# A nanobody against a DUF2132 domain-containing protein

Target, a DUF2132 domain-containing protein: MPEFRSKDPLHGVTLERILVELVEFYGWEELARRVNVRVFQHDPTVPSGLKFLRKTPWAREKVEQLYRHMLREHPR

Starting nanobody, numbered sequentially along the chain: QVQLVESGGGSVQAGGSLRLSCAASGVTISNYGMGWFRQAPGKQREFVAAIGKSGGVTYYADSVKGRFTITRDNAKNTMYLQMDSLKPEDTAVYYCNARRVISSGHLRTYWGQGTQVTVSS

Predicted structure:
């Protein structure tokens, strides 16, 4: 049975957890501005945002890159 | 009942400083991302600054970088905005908010009532 494996260097961190943390940090509106994703400004939820990111590689990459930047400067 | 109360606003001359506080009740802010926003008359609400749950991650609008500092004291359940080198363009009502994703996947946001900051030249 294949398991989902993230292809990015964020060991074991799901895209959902990444999005939740970014949304709580920025809010949807400012997150949309940072990653240039306007769909995040039209009644978004974590599920709807995840659906978009899974279909949109450039947006997913920007979201993951923003999260890596946050971790590098502010280790947990 | 959740309540965020801003304080520390007022009038100051350009180049001056103010420190805003955002005191929370009904929630424990350690579970929330926090932020400051501002709105001048006739303008859209503008993002000012954000701070993560632990206080180690901060983010600022370009217009305030190097002049404003956001901090939080989870033990006092309070967030702060230190505003230095104030300009007339900083004149606005300043709002704090607290954000958490709830189990439904929606972002729950609580807003304060706002505090007026007026910077005169």
């Amino acid at each position: 049975m294949p398991e989902f494996r993230s292809k990015d260097p964020l060991h074991g961190v799901t895209l959902e957890r990444i999005l939740v943390e970014l949304v709580e940090f920025y809010g949807w509106e400012e997150l949309a501005r940072r990653v240039n994703v306007r769909v995040f400004q039209h009644d978004p939820t974590v599920p709807s945002g995840l659906k978009f990111l899974r279909k949109t590689p450039w947006a997913r990459e920007k979201v993951e890159q923003l999260y890596r930047h946050m971790l590098r400067e502010h280790p947990r | 009942q959740v309540q965020l109360v801003e304080s520390g606003g007022g009038s100051v001359q350009a180049g001056g400083s103010l420190r805003l506080s955002c005191a929370a009740s009904g929630v424990t802010i350690s579970n929330y991302g926090m932020g400051w926003f501002r709105q001048a008359p006739g303008k859209q609400r503008e993002f000012v600054a954000a701070i993560g749950k632990s206080g180690g991650v901060t983010y600022y609008a370009d217009s305030v970088k190097g002049r404003f500092t956001i901090t939080r004291d989870n033990a006092k359940n309070t967030m702060y905005l230190q505003m230095d080198s104030l300009k007339p363009e900083d004149t606005a009502v300043y709002y704090c908010n607290a954000r958490r994703v709830i189990s439904s996947g929606h972002l729950r946001t609580y807003w304060g009532q706002g505090t007026q900051v007026t910077v005169s030249s």

Every structure and binding outcome here comes from computational prediction, not from measurement.

## Where CDR2 and CDR3 meet the target

Problem 1. Binder Gly52 grazes target Phe25. Binder Tyr59 rests against target Phe25, Tyr26, Glu30 and Arg34 and hydrogen-bonds to that glutamate, while binder Leu107 covers target Val23, Glu24 and Trp28. Does G52S+Y59W+L107D compromise recognition of the target?

Solution. Yes, predicted recognition is severely compromised, so the starting sequence remains the working design, on which the next mutant is built. No reliable complex emerges. Putting a charge against valine and tryptophan may be costly, but the mutations cannot be judged separately.

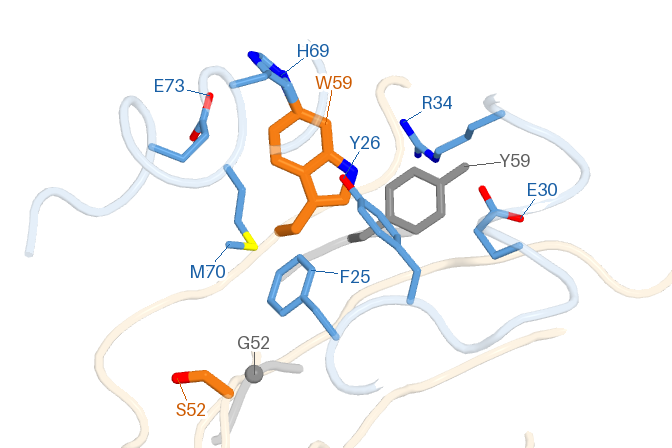
Y59W and G52S near target Phe25, Tyr26, Glu30 and Arg34, with old side chains gray, new ones orange and target residues blue. Each close-up shows one of several predicted models, with close polar atoms joined by dashes; only those that persist from model to model count as bonds in the text.

Problem 2. Binder Thr58 brushes target Phe25 and His74, binder Gly105 shares a backbone-to-backbone hydrogen bond with target Val46, and binder His106 leans on target Thr45. Verdict on T58F+G105N+H106T?

Solution. Strongly detrimental in the prediction. The mutant cannot be placed with confidence, so there are no contacts to explain the loss. One possibility is that the CDR3 mutations disturb the backbone pairing.

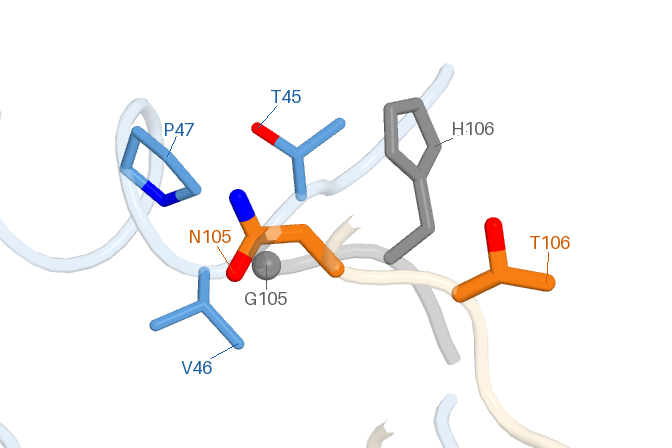
G105N and H106T beside target Thr45, Val46 and Pro47.

Problem 3. Binder Ile51, Thr58 and Arg100 make only glancing contacts: the first with target Phe25, the second with Phe25 and His74, the third with Glu24. What would you expect I51M+T58I+R100I to do to binding strength?

Solution. Probably weaken it greatly, according to the model. Binder Ile58 gains a backbone hydrogen bond to target His74, and binder Arg99 meets target Tyr26. However, binder Tyr59 loses its hydrogen bond and packing with target Glu30, and binder Leu107 leaves target Glu24. Marginal residues may thus help position their neighbours.

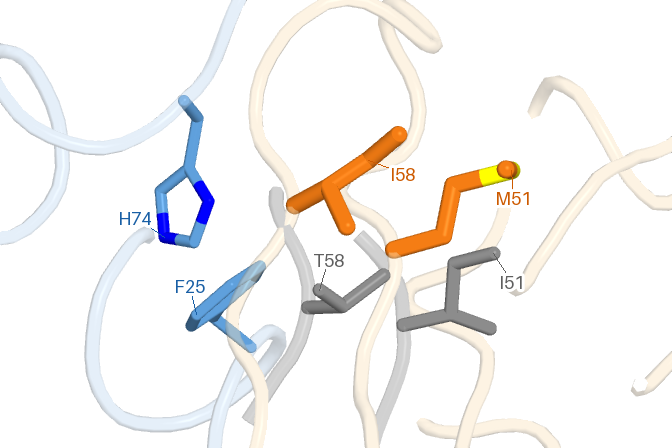
T58I and I51M with target Phe25 and His74.

Problem 4. The backbone of binder Gly56 hydrogen-bonds to target His74. Binder Tyr59 contacts target Phe25, Tyr26, Glu30 and Arg34, and binder Arg100 skims target Glu24. Does G56Y+Y59Q+R100K favour or disfavour binding?

Solution. It favours predicted binding, and this mutant becomes the working design. Binder Gln59 keeps only the packing against target Phe25 and Tyr26, while binder Tyr56 and Lys100 lightly touch target His74 and Glu24, respectively. Binder Thr58 now hydrogen-bonds to target His74, and binder Arg99 lies against target Tyr26. The slimmer glutamine may let the loops settle, though this comparison cannot credit any single mutation.

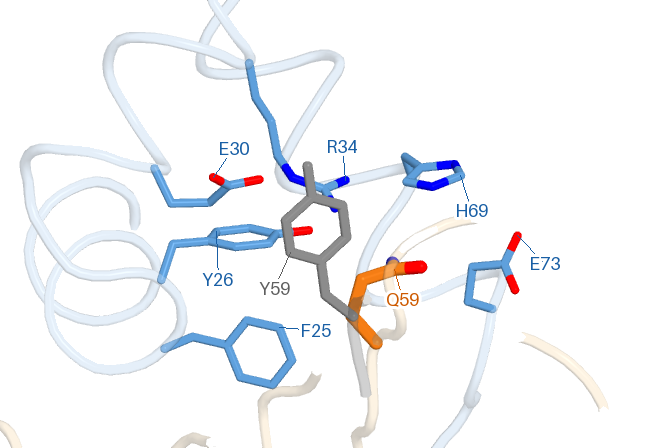
Y59Q among target Phe25, Tyr26, Glu30 and Arg34.

Problem 5. Binder Gly33, in CDR1, just reaches target Glu24. Binder Arg99 hydrogen-bonds to the backbone of target Glu24 and Phe25 and lies along Glu24 and Tyr26, while binder Leu107 covers target Val23, Glu24 and Trp28. Does G33P+R99P+L107R compromise recognition?

Solution. Yes, modelled recognition suffers badly, and no trustworthy arrangement is found. Proline cannot donate arginine's hydrogen bonds and restricts the backbone, a plausible cause, although the new charge at binder position 107 could also contribute.

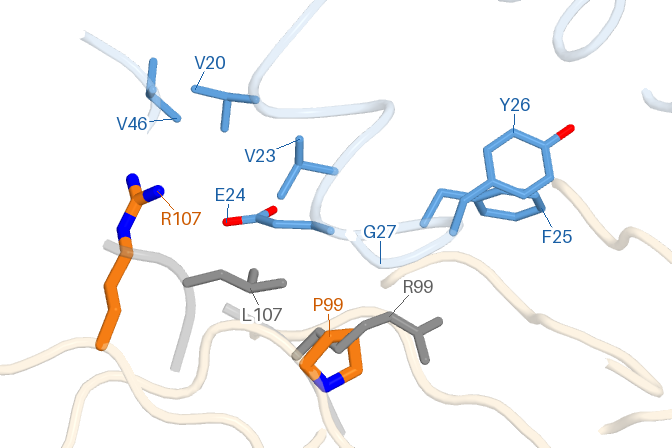
R99P and L107R laid onto the working design's pose, near target Val23, Glu24, Phe25 and Tyr26.

## Around target Val46, Glu24 and Phe25

Problem 6. Binder Gly105, in CDR3, pairs its backbone with that of target Val46. Verdict on G105L?

Solution. Detrimental to predicted binding. Binder Leu105 keeps the hydrogen bond and adds packing against target Pro47, so the contacts do not explain the decline. Glycine may allow a loop shape that becomes strained with a side chain present.

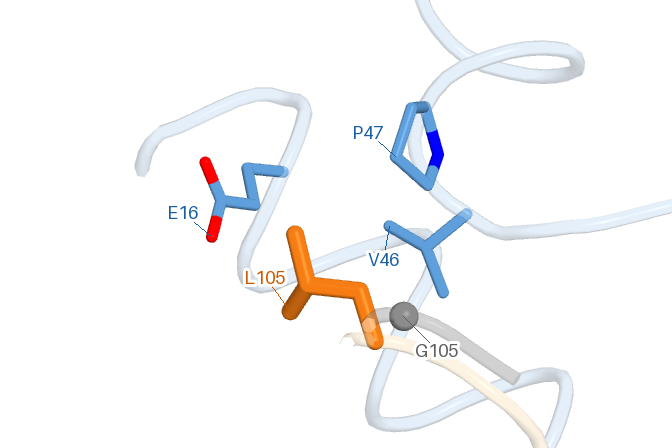
G105L with target Glu16, Val46 and Pro47.

Problem 7. Binder Gly33 grazes target Glu24, binder Ala50 sits against target Phe25, and binder Gly105 hydrogen-bonds to target Val46. What should G33E+A50F+G105V do to binding strength, if anything?

Solution. It is expected to weaken binding sharply, and the model finds no convincing placement. Each mutation enlarges a small residue, so crowding is a reasonable guess. Binder Glu33 might also repel target Glu24.

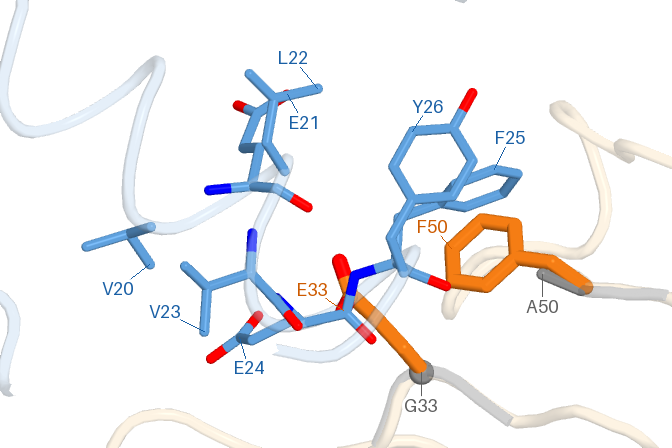
G33E and A50F superimposed on the working design's pose, near target Glu21, Glu24, Phe25 and Tyr26.

Problem 8. Binder Ala50 meets target Phe25, binder His106 meets target Thr45, and binder Leu107 spans target Val23, Glu24 and Trp28. Is binding favoured or disfavoured by A50V+H106L+L107W?

Solution. Computed binding is heavily disfavoured. Binder Trp107 retains only target Trp28, binder Leu106 has no stable partner, and the backbone bond to target Val46 disappears. Gains elsewhere do not compensate: binder Val50 reaches target Tyr26, binder Gln59 hydrogen-bonds to target Tyr26 and Arg34, and binder Arg99 touches target Gly27. The mutations together seem to unseat this stretch of CDR3.

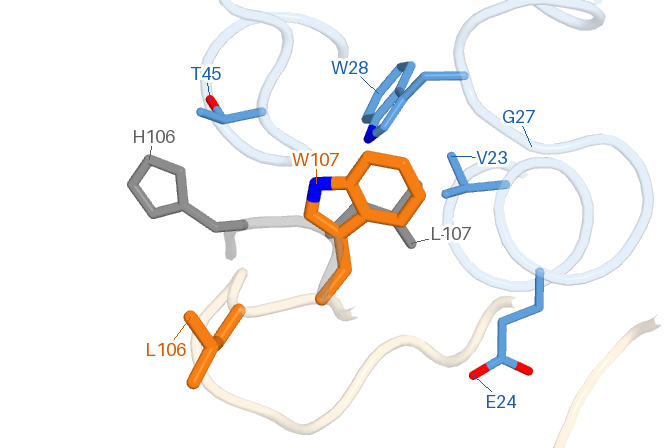
L107W and H106L with target Val23, Glu24, Trp28 and Thr45.

Problem 9. Binder Gly52 brushes target Phe25, binder Ser104 makes no lasting contact, and binder Leu107 rests on target Val23, Glu24 and Trp28. Does G52L+S104A+L107F compromise recognition?

Solution. Yes, predicted recognition falls steeply, leaving no dependable structure to inspect. Phenylalanine keeps binder position 107 hydrophobic, so shape may matter there, but crowding by binder Leu52 is equally possible.

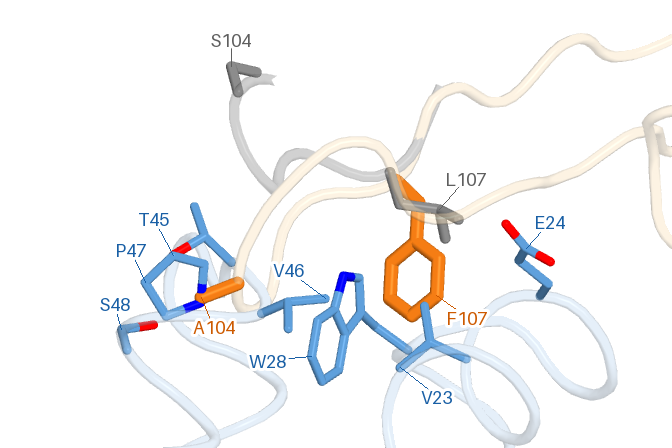
L107F and S104A overlaid on the working design's pose, near target Val23, Trp28, Thr45 and Val46.

Problem 10. Binder Lys53 forms a salt bridge with target Glu24. Binder Val101 hydrogen-bonds to the same glutamate through its backbone and nestles against target Val20, Glu24 and Val46. Binder His106 touches target Thr45. Verdict on K53H+V101R+H106L?

Solution. Highly detrimental by prediction, with no credible binding geometry. Mostly uncharged histidine is likely a poor salt-bridge partner, and a long, charged arginine probably fits badly against the target's valines.

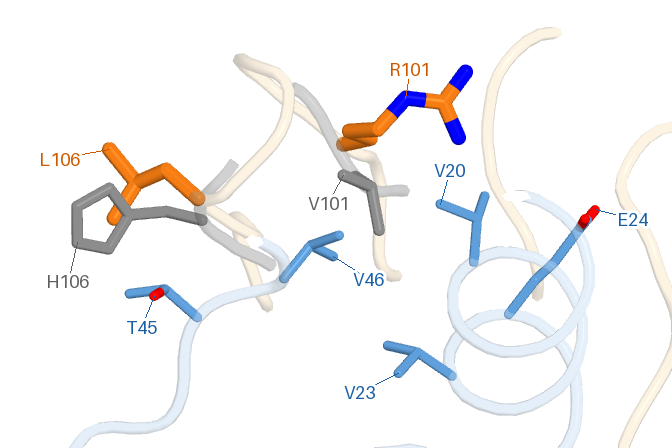
V101R and H106L near target Val20, Glu24, Thr45 and Val46.

Problem 11. Binder Gly33 makes only faint contact with target Glu24. What would you expect G33N to do to binding strength?

Solution. Probably weaken it, the model indicates. Binder Asn33 presses against target Glu24 and Phe25, while binder Thr58 loses its hydrogen bond to target His74. Glycine may leave room that the target helix needs, which would also fit the losses in mutants carrying proline or glutamate here.

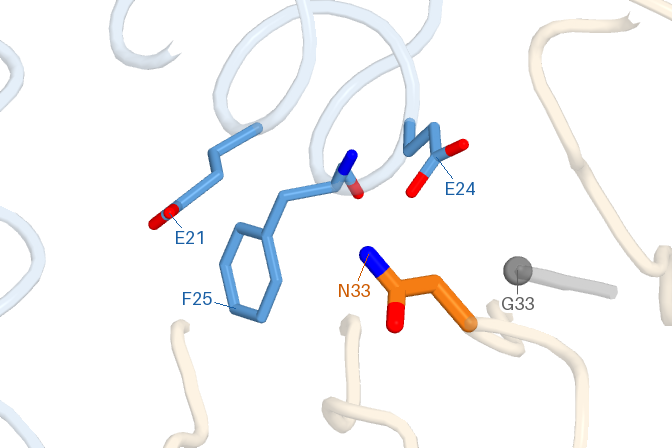
G33N beside target Glu21, Glu24 and Phe25.

## The loops facing target His74 and Pro47

Problem 12. Binder Ile51 and Tyr56 skim target Phe25 and His74, respectively, and binder Gly105 pairs with target Val46. Does I51L+Y56I+G105A favour or disfavour binding?

Solution. It disfavours modelled binding. Binder Leu51 and Ile56 keep the light contacts, the latter also grazing target Pro75. Binder Ala105 keeps the backbone bond and meets target Pro47, while binder Val101 and Leu107 add target Val23 and Gly27, respectively. These gains do not account for a loss, but the resemblance to G105L casts suspicion on replacing the glycine.

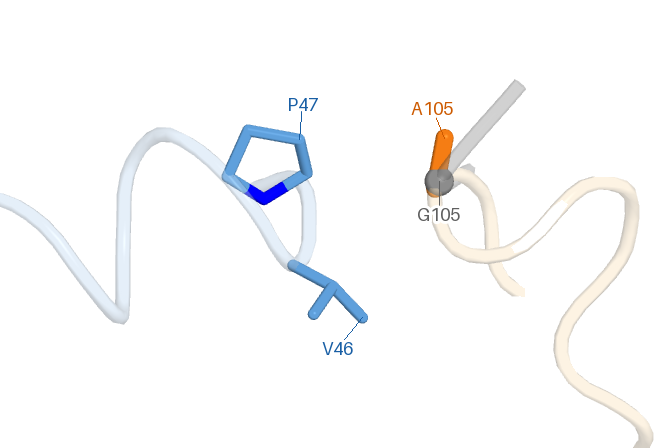
G105A next to target Val46 and Pro47.

Problem 13. Binder Tyr56, in CDR2, only brushes target His74. Does Y56W compromise recognition?

Solution. No, predicted recognition is essentially unaffected, and the working design keeps tyrosine. Binder Trp56 merely skims target His74 and Pro75, so the larger ring probably buries little extra surface.

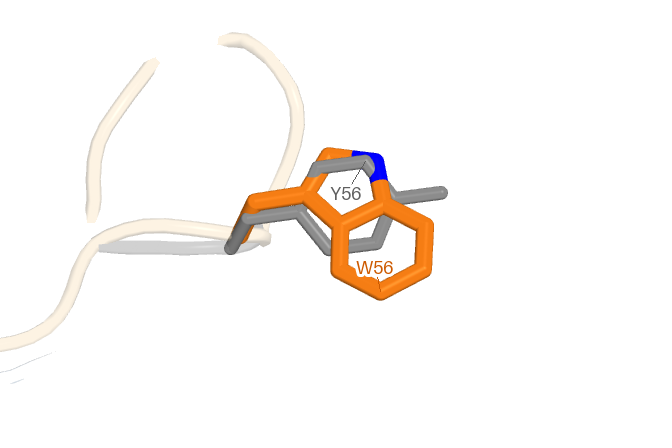
Y56W, with no target residue close enough to be drawn.

Problem 14. Binder Ala50 rests on target Phe25, which binder Ile51 also grazes, and binder Tyr56 just reaches target His74. Verdict on A50T+I51N+Y56R?

Solution. About neutral in the prediction, and not carried forward. Binder Thr50 keeps its packing and hydrogen-bonds to the backbone of target Phe25, while binder Asn51 and Arg56 remain marginal. Binder Gln59 gains hydrogen bonds to target Tyr26 and Arg34, and binder Val101 meets target Val23. In exchange, binder Thr58 loses its bond to target His74 and binder Leu107 leaves target Glu24. Gains and losses may cancel.

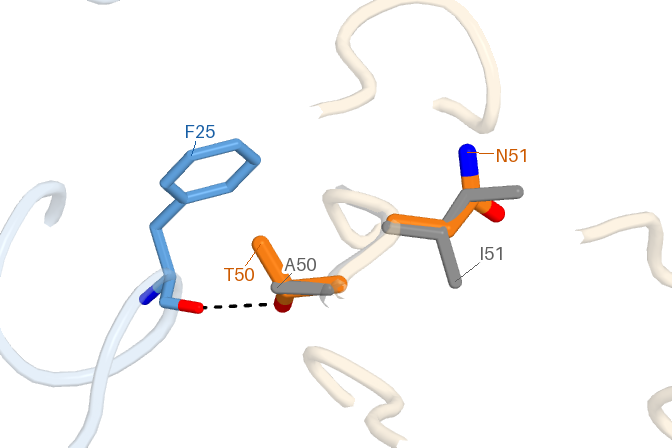
A50T and I51N beside target Phe25.

Problem 15. Binder Gly105 holds target Val46 through a backbone hydrogen bond. What effect on binding strength would you expect from G105M?

Solution. Weaker binding is predicted. Binder Met105 keeps the bond and lies against target Glu16, Val46 and Pro47, but binder Lys53 loses its salt bridge to target Glu24. As with leucine, more local contact accompanies a poorer result, suggesting that glycine's backbone freedom is worth more than the packing.

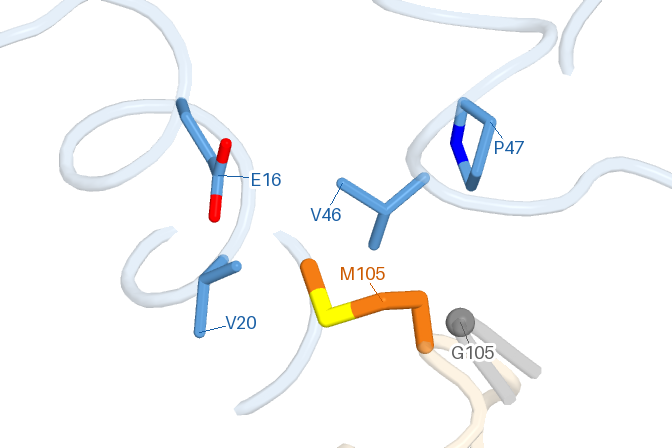
G105M among target Glu16, Val20, Val46 and Pro47.

Problem 16. Binder Tyr56 lightly touches target His74. Does Y56G, which restores the starting residue, favour or disfavour binding?

Solution. It does neither appreciably in the model, so tyrosine stays. Binder Gly56 grazes target Glu73, and the hydrogen bond from binder Thr58 to target His74 vanishes at little apparent cost. The gain from G56Y+Y59Q+R100K therefore probably owes more to Y59Q, R100K or both.

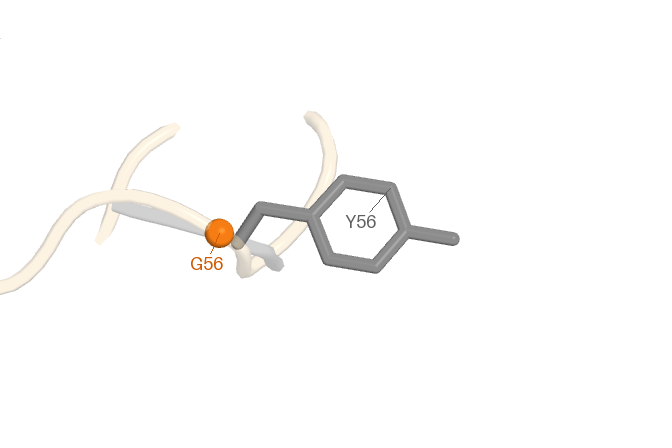
Y56G, with no target residue within drawing distance.

## CDR2 beside target Phe25 and Tyr26

Problem 17. Binder Gln59 lies against target Phe25 and Tyr26. Does Q59E compromise recognition?

Solution. No, predicted recognition improves, and this mutant becomes the working design. Binder Glu59 keeps that packing, adds target Arg34 to it, hydrogen-bonds to target Tyr26 and His69, and forms salt bridges with target Arg34 and Arg72. Binder Thr58 gives up its bond to target His74. Glutamate is nearly the same size as glutamine, so a negative charge complementing the arginines is the likely advantage.

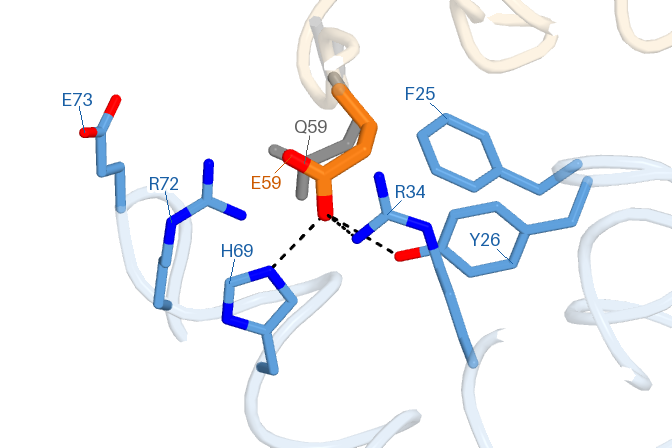
Q59E with target Phe25, Tyr26, Arg34, His69 and Arg72.

Problem 18. The small binder residue Ala50 sits against target Phe25. Verdict on A50L?

Solution. Detrimental to computed binding, so alanine stays. Binder Leu50 extends to target Tyr26 as well as Phe25, but binder Phe47 and Glu59 lose their packing against that tyrosine, and Glu59 its hydrogen bond to it. Leucine appears to displace better-placed neighbours.

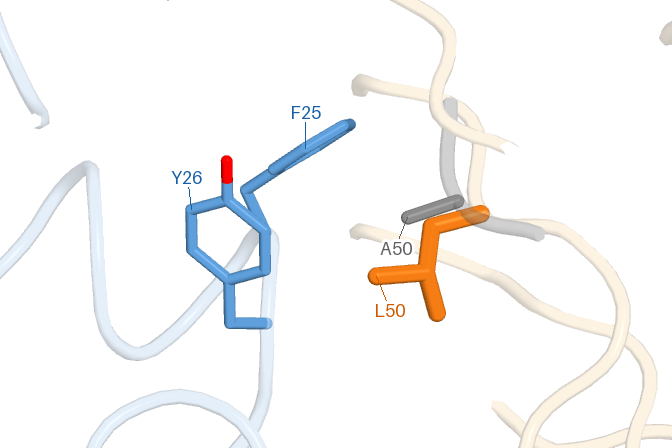
A50L beside target Phe25 and Tyr26.

## The whole interface

The best design overall carries G56Y+Y59E+R100K relative to the start: QVQLVESGGGSVQAGGSLRLSCAASGVTISNYGMGWFRQAPGKQREFVAAIGKSGYVTEYADSVKGRFTITRDNAKNTMYLQMDSLKPEDTAVYYCNARKVISSGHLRTYWGQGTQVTVSS

It is predicted to bind better than the starting nanobody, and its interface is modelled with confidence.

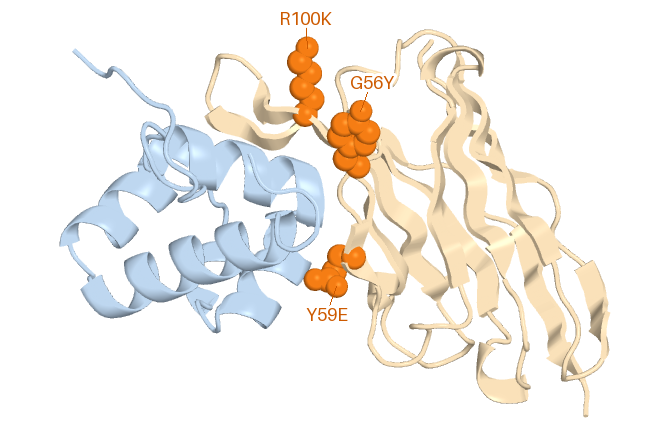
The final complex, with the target pale blue, the binder pale orange and the side chains of G56Y+Y59E+R100K as orange spheres.

The predictions favour a binder that grips the target helix around Glu24, Phe25 and Tyr26. In CDR2, that means glutamate at position 59 facing target Arg34 and Arg72, positively charged Lys53 opposite target Glu24, and hydrophobic Val57 against target Phe25, Met70, Leu71 and His74. The binder's framework adds aromatic Phe47 against target Tyr26 and Glu30.

In CDR3, binder Arg99 donates hydrogen bonds to the target backbone, aliphatic binder Val101 and Leu107 together cover target Val20, Val23, Trp28 and Val46, and binder His106 rests on target Thr45. Of all these preferences, only that for binder Glu59 is isolated by a single mutation. The others rest on modelled contacts or combined mutations.

The predictions also favour glycine at binder positions 33 and 105 and a small residue at 50. Binder position 56 is tolerant, even though its tyrosine contacts and hydrogen-bonds through the backbone to target His74 in the final model. The changes to avoid appear to be bulk at the small positions, charged or aromatic replacements for binder Leu107, and extra packing that disturbs established polar contacts.